Client: My target is a FAS1 domain-containing protein from Brassicaceae, possibly just one domain of it: MISGDSFEDWSEAFLTTNDEVNGLSLTSTLFLPKTSVAGINATSRLVASYHIVPQCLNFSDISLMQPLSRLPTLLNGNSIVITNNSASDFTLDGVLISEPDLFVSPSIVIHRIASPFNFSHYGGDCRKCP
The starting binder is a nanobody: QVQLQESGGGVVGPGGSLRLACAFSGRTDSIKMLAWFRQTPGEERDFVAAITWRFGLTSYGDFVEGRFTITRDNAKNTVNLQMNFLKPEDTADYYCAASLEYFPRREYDYWGQGTQVTVSS

A model of the two together, with the target as the first chain:
Amino acid sequence: MISGDSFEDWSEAFLTTNDEVNGLSLTSTLFLPKTSVAGINATSRLVASYHIVPQCLNFSDISLMQPLSRLPTLLNGNSIVITNNSASDFTLDGVLISEPDLFVSPSIVIHRIASPFNFSHYGGDCRKCP
Amino acid sequence: QVQLQESGGGVVGPGGSLRLACAFSGRTDSIKMLAWFRQTPGEERDFVAAITWRFGLTSYGDFVEGRFTITRDNAKNTVNLQMNFLKPEDTADYYCAASLEYFPRREYDYWGQGTQVTVSS
């Protein structure tokens, strides 16, 4: 599986969300799925914003968090939840961090996740859905 | 299919500065990342710095401690490494590398011949 091809698709969705251009100097964490985002449209921009936490968090930072802790995202009012914190099966919103610390720098940290997050199930108002 | 040529190595005193350049040619539209590595005799290569070609995202090895800066010039197909506050332990052969994939760990596809940096007292 080629791990790098989804980065351009997700980055383009992120860059077309106009507030993120002004945030290039911001420290952030990107949770990068193996799978590409479907086309660039209003929905994909919302999904992209949900995958970005506005602070740099390497895996050791995240691994200290308790289950049910939340990480606020660039999608206002929506946060990612830690659903399993075991060393071998660490999940956010039920999604495995498959390659932690894929890219680490002072301005951005990238973790690979197995599949895109679904903010309708775990984020703000949809948290009550089944 | 991608050729890499380093330049700018030399001898400098402790605390000095050097600027390395890496020019690449060939199939440049397929390059995703460029990096600098260094190697001293008898040791494994150390990661120095990397940059995503399209997006300009940068990463540095821990030993850099803010002393080096990687930059790119998309118009000239070059990547540069500005090295400041050089120490004797920075003495090594410095290699430019290029990858056709994002975020290779240490498996870069193309490598230059290297340029020697010597920091002597």
Where do they meet?

Consultant: Numbering each chain sequentially, the site spans a target helix carrying Phe7, Glu8, Ser11, Glu12 and Leu15, and hydrophobic strand residues including Leu102, Phe103, Ile108 and Ile110. The binder's Lys32 and Arg54 form salt bridges to the helix, its Phe55 and Tyr102 rest against it, and its Leu57, Ser59 and Phe103 reach the strands. Both chains have a Phe103. All structures and binding effects here come from computation, not measurement.

Client: The starting design is the current lead, and I'm thinking about K32R/F103V for the first step. Worth it?

Consultant: Probably not; binding is predicted to fall sharply, with no reliable pose. In the lead, binder Lys32 in CDR1 pairs with target Glu8, while binder Phe103 in CDR3 sits against target Phe7, Leu102, Phe103 and Ile110. Arginine keeps the charge, but valine may be too small for that hydrophobic patch. The two effects can't be separated.

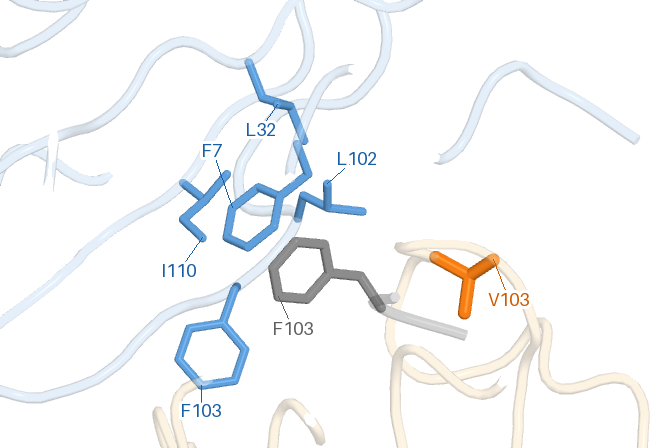
F103V beside target Phe7, Leu32, Leu102, Phe103 and Ile110, with the old side chain gray, the new one orange and target residues blue. Only one of the repeated predictions is pictured each time, with dashes for its possible hydrogen bonds; the text follows the consensus of the predictions, so the two can differ.

Client: True or false: Y102W/F103I would boost affinity.

Consultant: False; predicted affinity drops steeply, and the binder has no dependable placement. Its Tyr102 in CDR3 normally touches target Phe7 and Glu8 and hydrogen-bonds to the latter. Tryptophan adds bulk and lacks the hydroxyl, while isoleucine removes the neighbouring ring. Either could upset the fit.

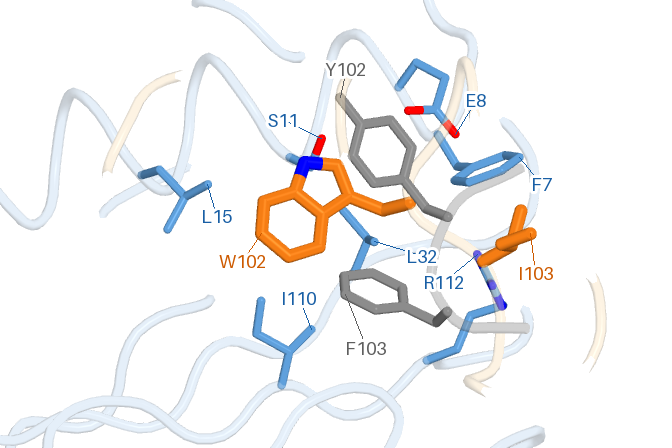
Y102W/F103I near target Phe7, Glu8, Ser11, Leu15 and Ile110.

Client: Does M33F/S59Y tend to improve or spoil binding?

Consultant: It is predicted to spoil it badly, leaving the pose uncertain. Binder Met33 in CDR1 only grazes target Phe103. Binder Ser59 in CDR2 lies against that same ring and hydrogen-bonds to the backbone of target Val104. Two new aromatics may crowd a spot that suits a small polar group.

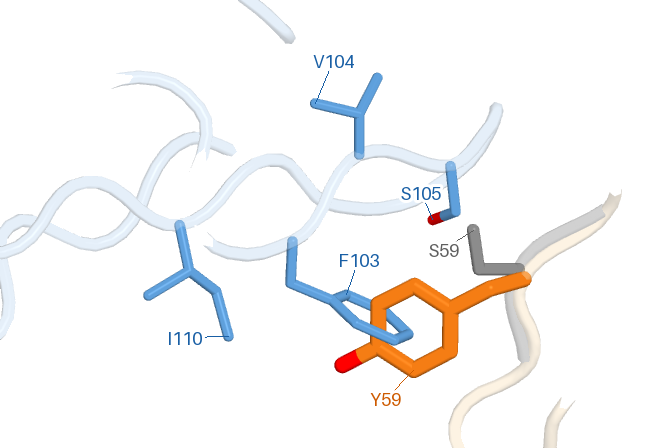
S59Y, with the variant laid onto the earlier design's pose, near target Phe103, Val104 and Ser105.

Client: What about S59T/F103V? Worth it?

Consultant: Probably not; a large loss is predicted, with no settled pose. Threonine keeps a hydroxyl that could bond to target Val104, but adds a methyl branch. Since valine again replaces the binder's Phe103 ring, this doesn't tell us whether threonine alone is tolerated.

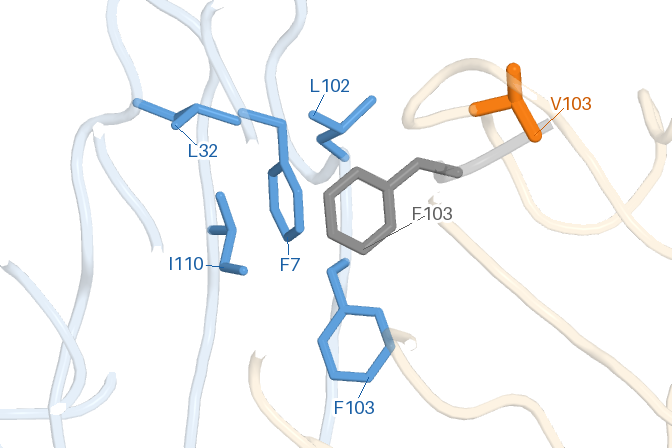
F103V among target Phe7, Leu32, Leu102, Phe103 and Ile110.

Client: True or false: E101W would raise affinity.

Consultant: False; computed affinity goes far down, and no trustworthy pose emerges. Binder Glu101 has no consistent contact with the target, so the contacts don't explain this. A bulky ring might disturb the CDR3 loop that presents the next two residues.

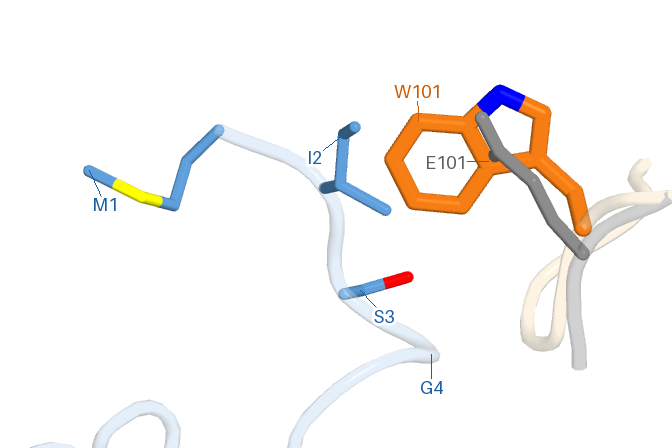
E101W, with the variant laid onto the earlier design's pose, near target Met1, Ile2, Ser3 and Gly4.

Client: Would Y102D/F103L help or hurt?

Consultant: It is expected to hurt a great deal, and the complex can't be modelled with confidence. Aspartate replaces a ring that packs against target Glu8 with a negative charge, which could repel that glutamate. Leucine also removes the aromatic surface at binder position 103, so both may contribute.

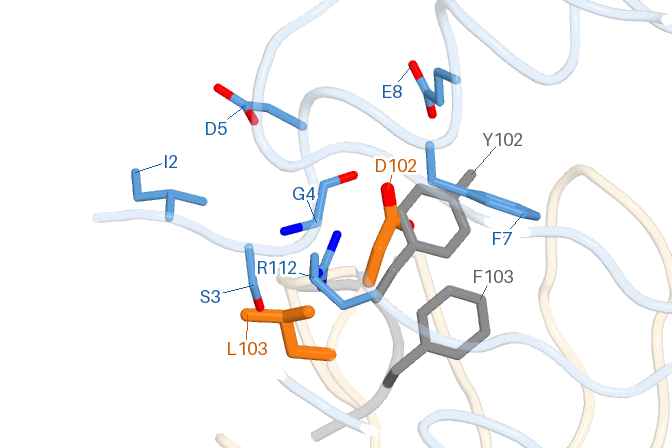
Y102D/F103L, with the variant laid onto the earlier design's pose, near target Asp5, Phe7, Glu8 and Arg112.

Client: I'm considering F55I/T58L. Worth it?

Consultant: Probably not; predicted binding is much weaker, with no clear pose. Both sit in CDR2. Binder Phe55 covers target Phe7, Glu8, Ser11 and Leu15, a stretch of helix that the shorter isoleucine may fail to span. Binder Thr58 just brushes target Phe103 and Ser105, though leucine's bulk could matter there too.

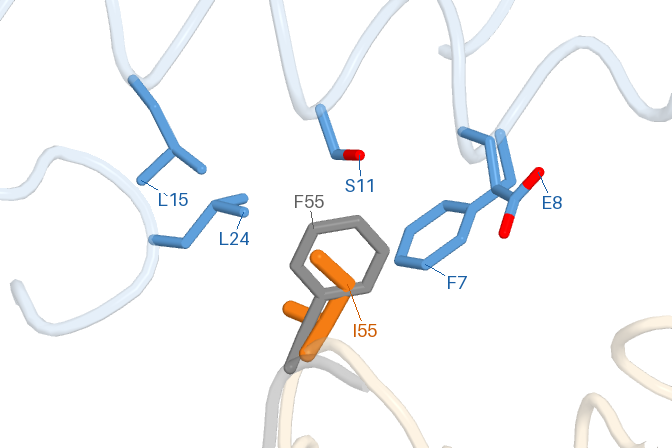
F55I beside target Phe7, Glu8, Ser11, Leu15 and Leu24.

Client: True or false: L57P/S59R would strengthen binding.

Consultant: False; modelled binding weakens greatly, and the placement is unreliable. Binder Leu57 in CDR2 nestles against target Phe7, Phe103 and Ile108. Proline shortens that reach and constrains the backbone, while arginine puts a long, charged chain where serine fits beside target Val104. Either is a plausible cause.

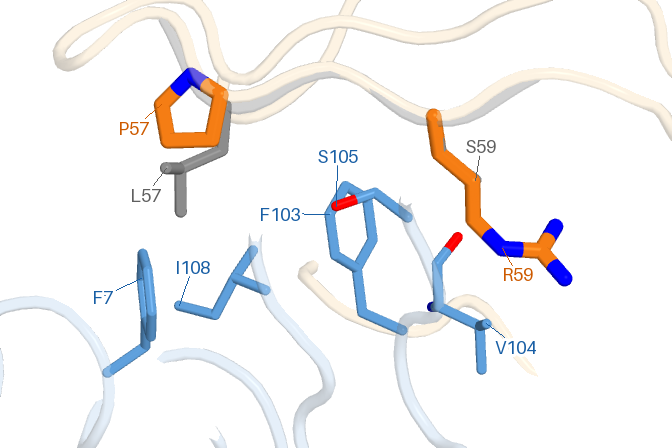
L57P/S59R, with the variant laid onto the earlier design's pose, near target Phe7, Phe103, Val104 and Ile108.

Client: Does F103L by itself improve or spoil binding?

Consultant: It is predicted to spoil it, plainly though less severely than the earlier steps, and the pose is again doubtful. This isolates binder position 103. Leucine is still hydrophobic, so the patch around target Leu102, Phe103 and Ile110 seems to prefer phenylalanine's size and flat shape.

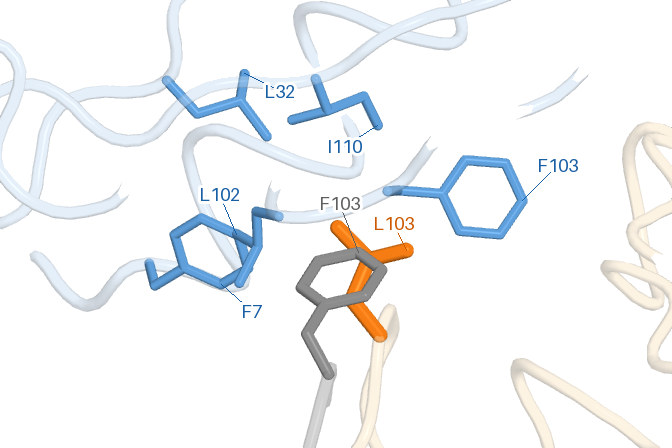
F103L facing target Phe7, Leu32, Leu102, Phe103 and Ile110.

Client: I'm thinking about L57Y. Worth it?

Consultant: Probably, yes. A large gain in binding is predicted, making this the current lead. Tyrosine keeps leucine's contacts with target Phe103 and Ile108, leaves Phe7, reaches Leu24 and hydrogen-bonds to Asn18. A longer ring with a polar tip seems to suit this gap between helix and strands.

The pose also shifts. Binder Phe55 and Tyr102 both leave target Phe7; the former gains Thr16, and the latter gains Ser11 and a hydrogen bond to Glu12. Binder Arg54 loses its salt bridge to target Glu8. The benefit may come partly from this reseating.

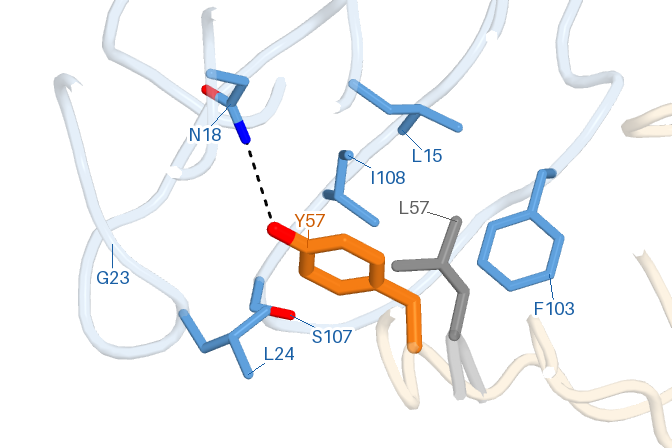
L57Y among target Leu15, Asn18, Leu24, Phe103 and Ile108.

Client: True or false: adding F103Y/R105Q would boost affinity.

Consultant: False; predicted affinity falls far below the current lead's, with no credible pose. In that lead, binder Phe103 sits among target Leu15, Leu32, Leu102, Phe103 and Ile110, awkward company for a hydroxyl. Binder Arg105 in CDR3 forms a salt bridge with target Glu99, bonds to the Pro100 backbone and leans on Leu102. Neutral glutamine can't keep the salt bridge, so both edits are suspect.

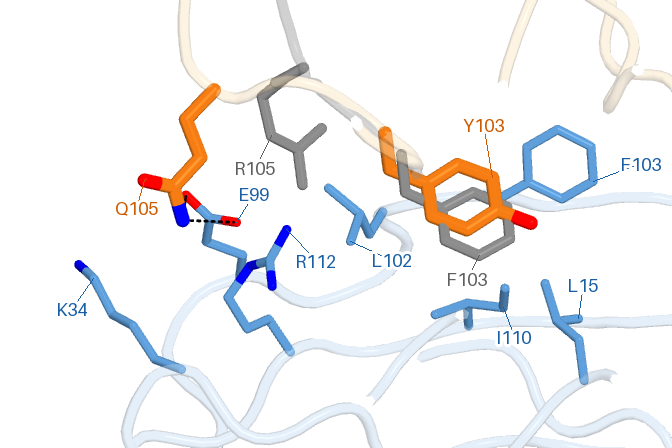
F103Y/R105Q near target Leu15, Glu99, Leu102, Phe103, Ile110 and Arg112.

Client: Could you tell me whether F103I on its own tends to improve or spoil binding?

Consultant: It is predicted to spoil it severely, and the pose becomes uncertain. In the current lead, binder Phe103 fills the hydrophobic patch while its backbone hydrogen-bonds to target Arg112. Isoleucine, like leucine earlier, is oily but smaller and not flat, and probably fills that space poorly.

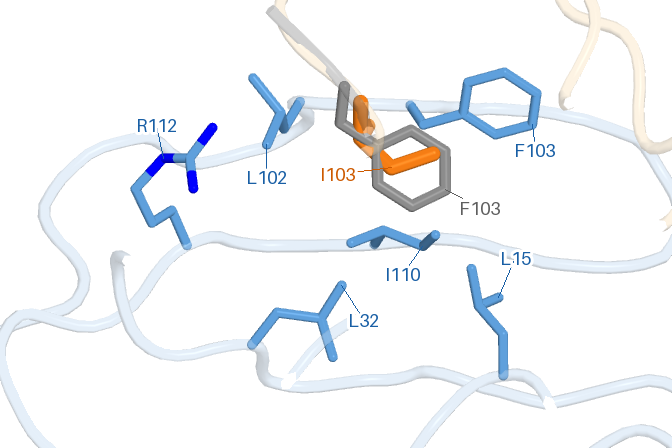
F103I beside target Leu15, Leu32, Leu102, Phe103, Ile110 and Arg112.

Client: And S59Q/F103Y? Worth it?

Consultant: Probably not; expect a steep fall in binding and no firm placement. Glutamine can hydrogen-bond, but may be too long to copy serine's bond to the target Val104 backbone. Tyrosine again brings a hydroxyl into hydrophobic surroundings. Neither edit is tested alone, so the blame stays unassigned.

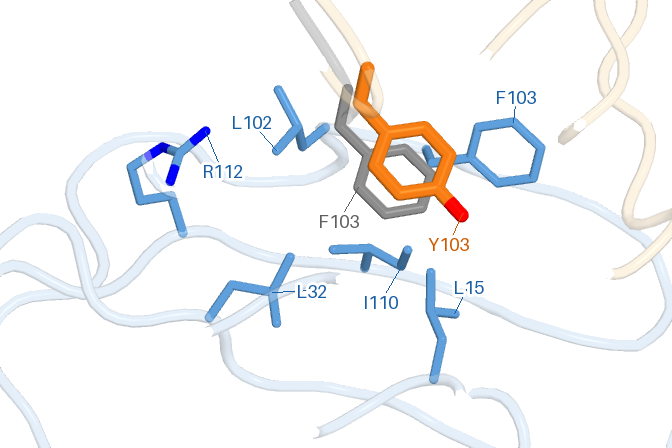
F103Y among target Leu15, Leu32, Leu102, Phe103 and Ile110.

Client: True or false: Y57V/Y102F would increase affinity.

Consultant: False; computed affinity drops a long way. Binder Val57 still touches target Phe103 and Ile108 but loses Leu24 and the bond to Asn18. Binder Phe102 stays on the helix, adding packing and a backbone bond to target Glu8, but loses the hydrogen bond to Glu12. Binder Glu101 ends up close to the like-charged target Glu8, and binder Phe103 loses its backbone bond to target Arg112. Both tyrosines may matter, although this step can't say which matters more.

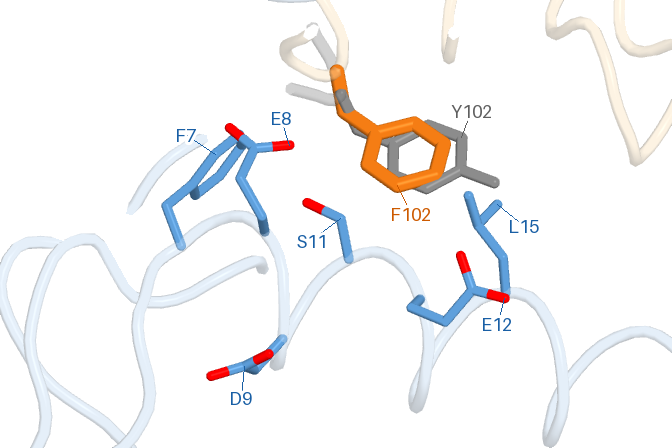
Y102F along target Glu8, Ser11, Glu12 and Leu15.

Client: Does F55Y/E101R tend to improve or spoil binding?

Consultant: It is predicted to improve it, and this becomes the current lead. Binder Tyr55 keeps phenylalanine's packing on target Leu15, Thr16 and Asp19 and adds hydrogen bonds to Glu12 and Thr16. Binder Arg101 rests against target Glu8, where glutamate had no steady contact. No salt bridge appears, but a positive charge plausibly suits this acidic helix.

Elsewhere, binder Tyr57 bonds to the target Gly23 backbone, and binder Phe103 regains target Phe7 while losing its bond to Arg112. Neither edit can take sole credit.

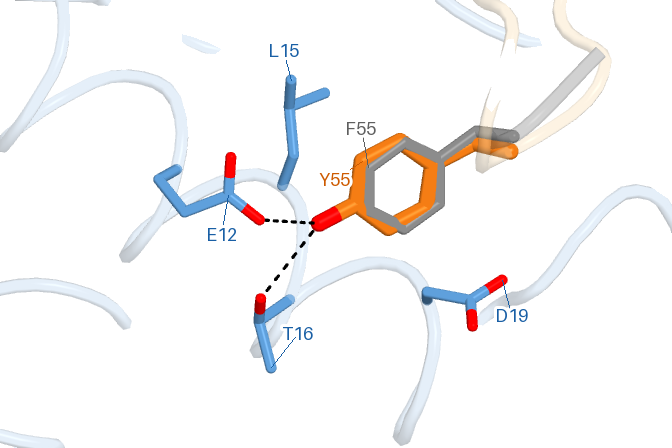
F55Y beside target Glu12, Leu15, Thr16 and Asp19.

Client: I'm thinking about T52I/T58S next. Worth it?

Consultant: Probably, yes. A gain is predicted, so both edits carry forward into the current lead. In the binder's CDR2, Thr52 has no lasting contact, whereas Ile52 packs against target Phe103, a natural partner for a hydrophobic chain. Binder Ser58, like threonine, only skims target Phe103 through Ser105, now Pro106 too.

Binder Tyr57 gains target Ser107 but loses its bond to Asn18, and binder Tyr55 loses its bond to target Glu12 and its packing on Thr16. Those contacts therefore look dispensable. The new isoleucine packing may outweigh them, though its effect isn't isolated.

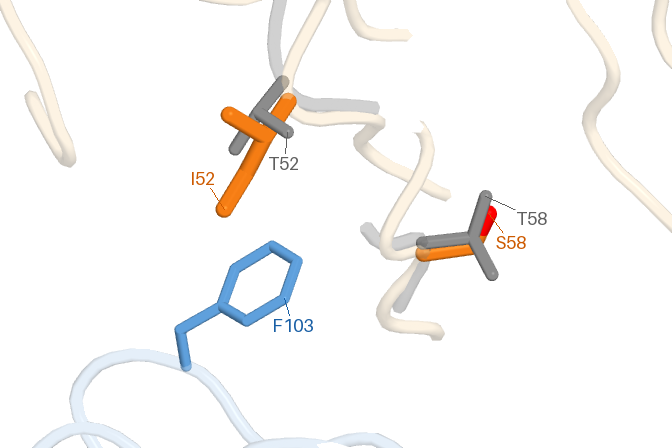
T52I/T58S near target Phe103.

Client: True or false: A50V/S58A would boost affinity.

Consultant: False; predicted affinity goes down sharply. Both CDR2 positions make only glancing contact before and after, around target Phe103, so their own contacts don't explain it. The pose shifts, however. Binder Lys32 switches from target Glu12 to Glu8, binder Tyr55 trades target Asp19 for Phe7 and Ser11, and binder Tyr102 loses its backbone bond to target Glu8. The edits may alter how the loop is supported.

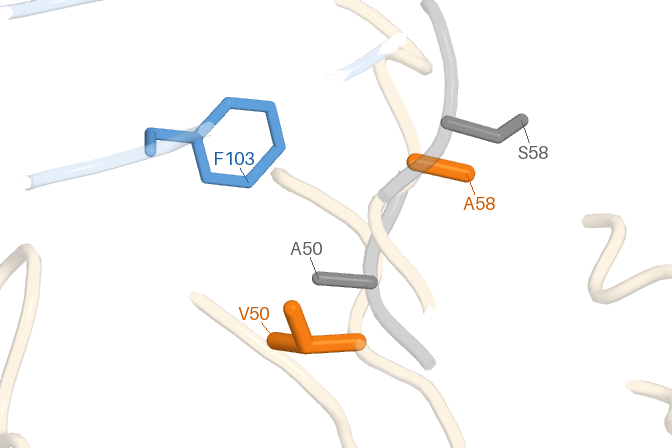
A50V/S58A near target Phe103.

Client: Which design comes out best overall?

Consultant: The one carrying T52I/F55Y/L57Y/T58S/E101R. It is predicted to bind far better than the start, with a confidently modelled interface: QVQLQESGGGVVGPGGSLRLACAFSGRTDSIKMLAWFRQTPGEERDFVAAIIWRYGYSSYGDFVEGRFTITRDNAKNTVNLQMNFLKPEDTADYYCAASLRYFPRREYDYWGQGTQVTVSS

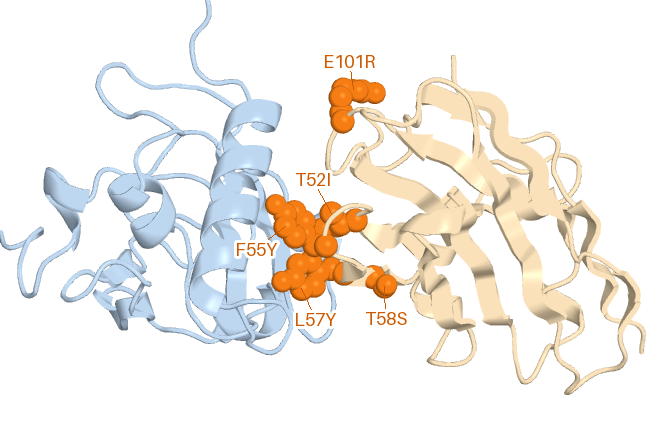
The whole final complex, with the target pale blue, the binder pale orange and side chains that differ from the start as orange spheres.

Client: So what does this target want from a binder?

Consultant: The predictions favor hydrophobic packing on the strands and polar partners along the acidic helix. The clearest evidence is for phenylalanine at binder position 103, against target Phe7, Leu15, Leu32, Leu102, Phe103 and Ile110, and tyrosine at 57, reaching target Leu24, Phe103, Ser107 and Ile108. Binder Met33 and Ile52 add hydrophobic cover for target Phe103, while the small binder Ser59 bonds to the target Val104 backbone.

Along the helix, they favor tyrosines at binder positions 55 and 102, with binder Lys32 and Arg54 pairing with target Glu12. Binder Arg105 supplies another positive charge for target Glu99. Binder Ser58 and Arg101 belong to improved designs, but their individual value is unknown.

They disfavor leucine or isoleucine at binder position 103 and tryptophan at 101. From paired edits only, they also caution against valine or tyrosine at 103, enlarging Ser59, removing the rings at 55, 57 or 102, neutralizing Arg105, and combining Val50 with Ala58.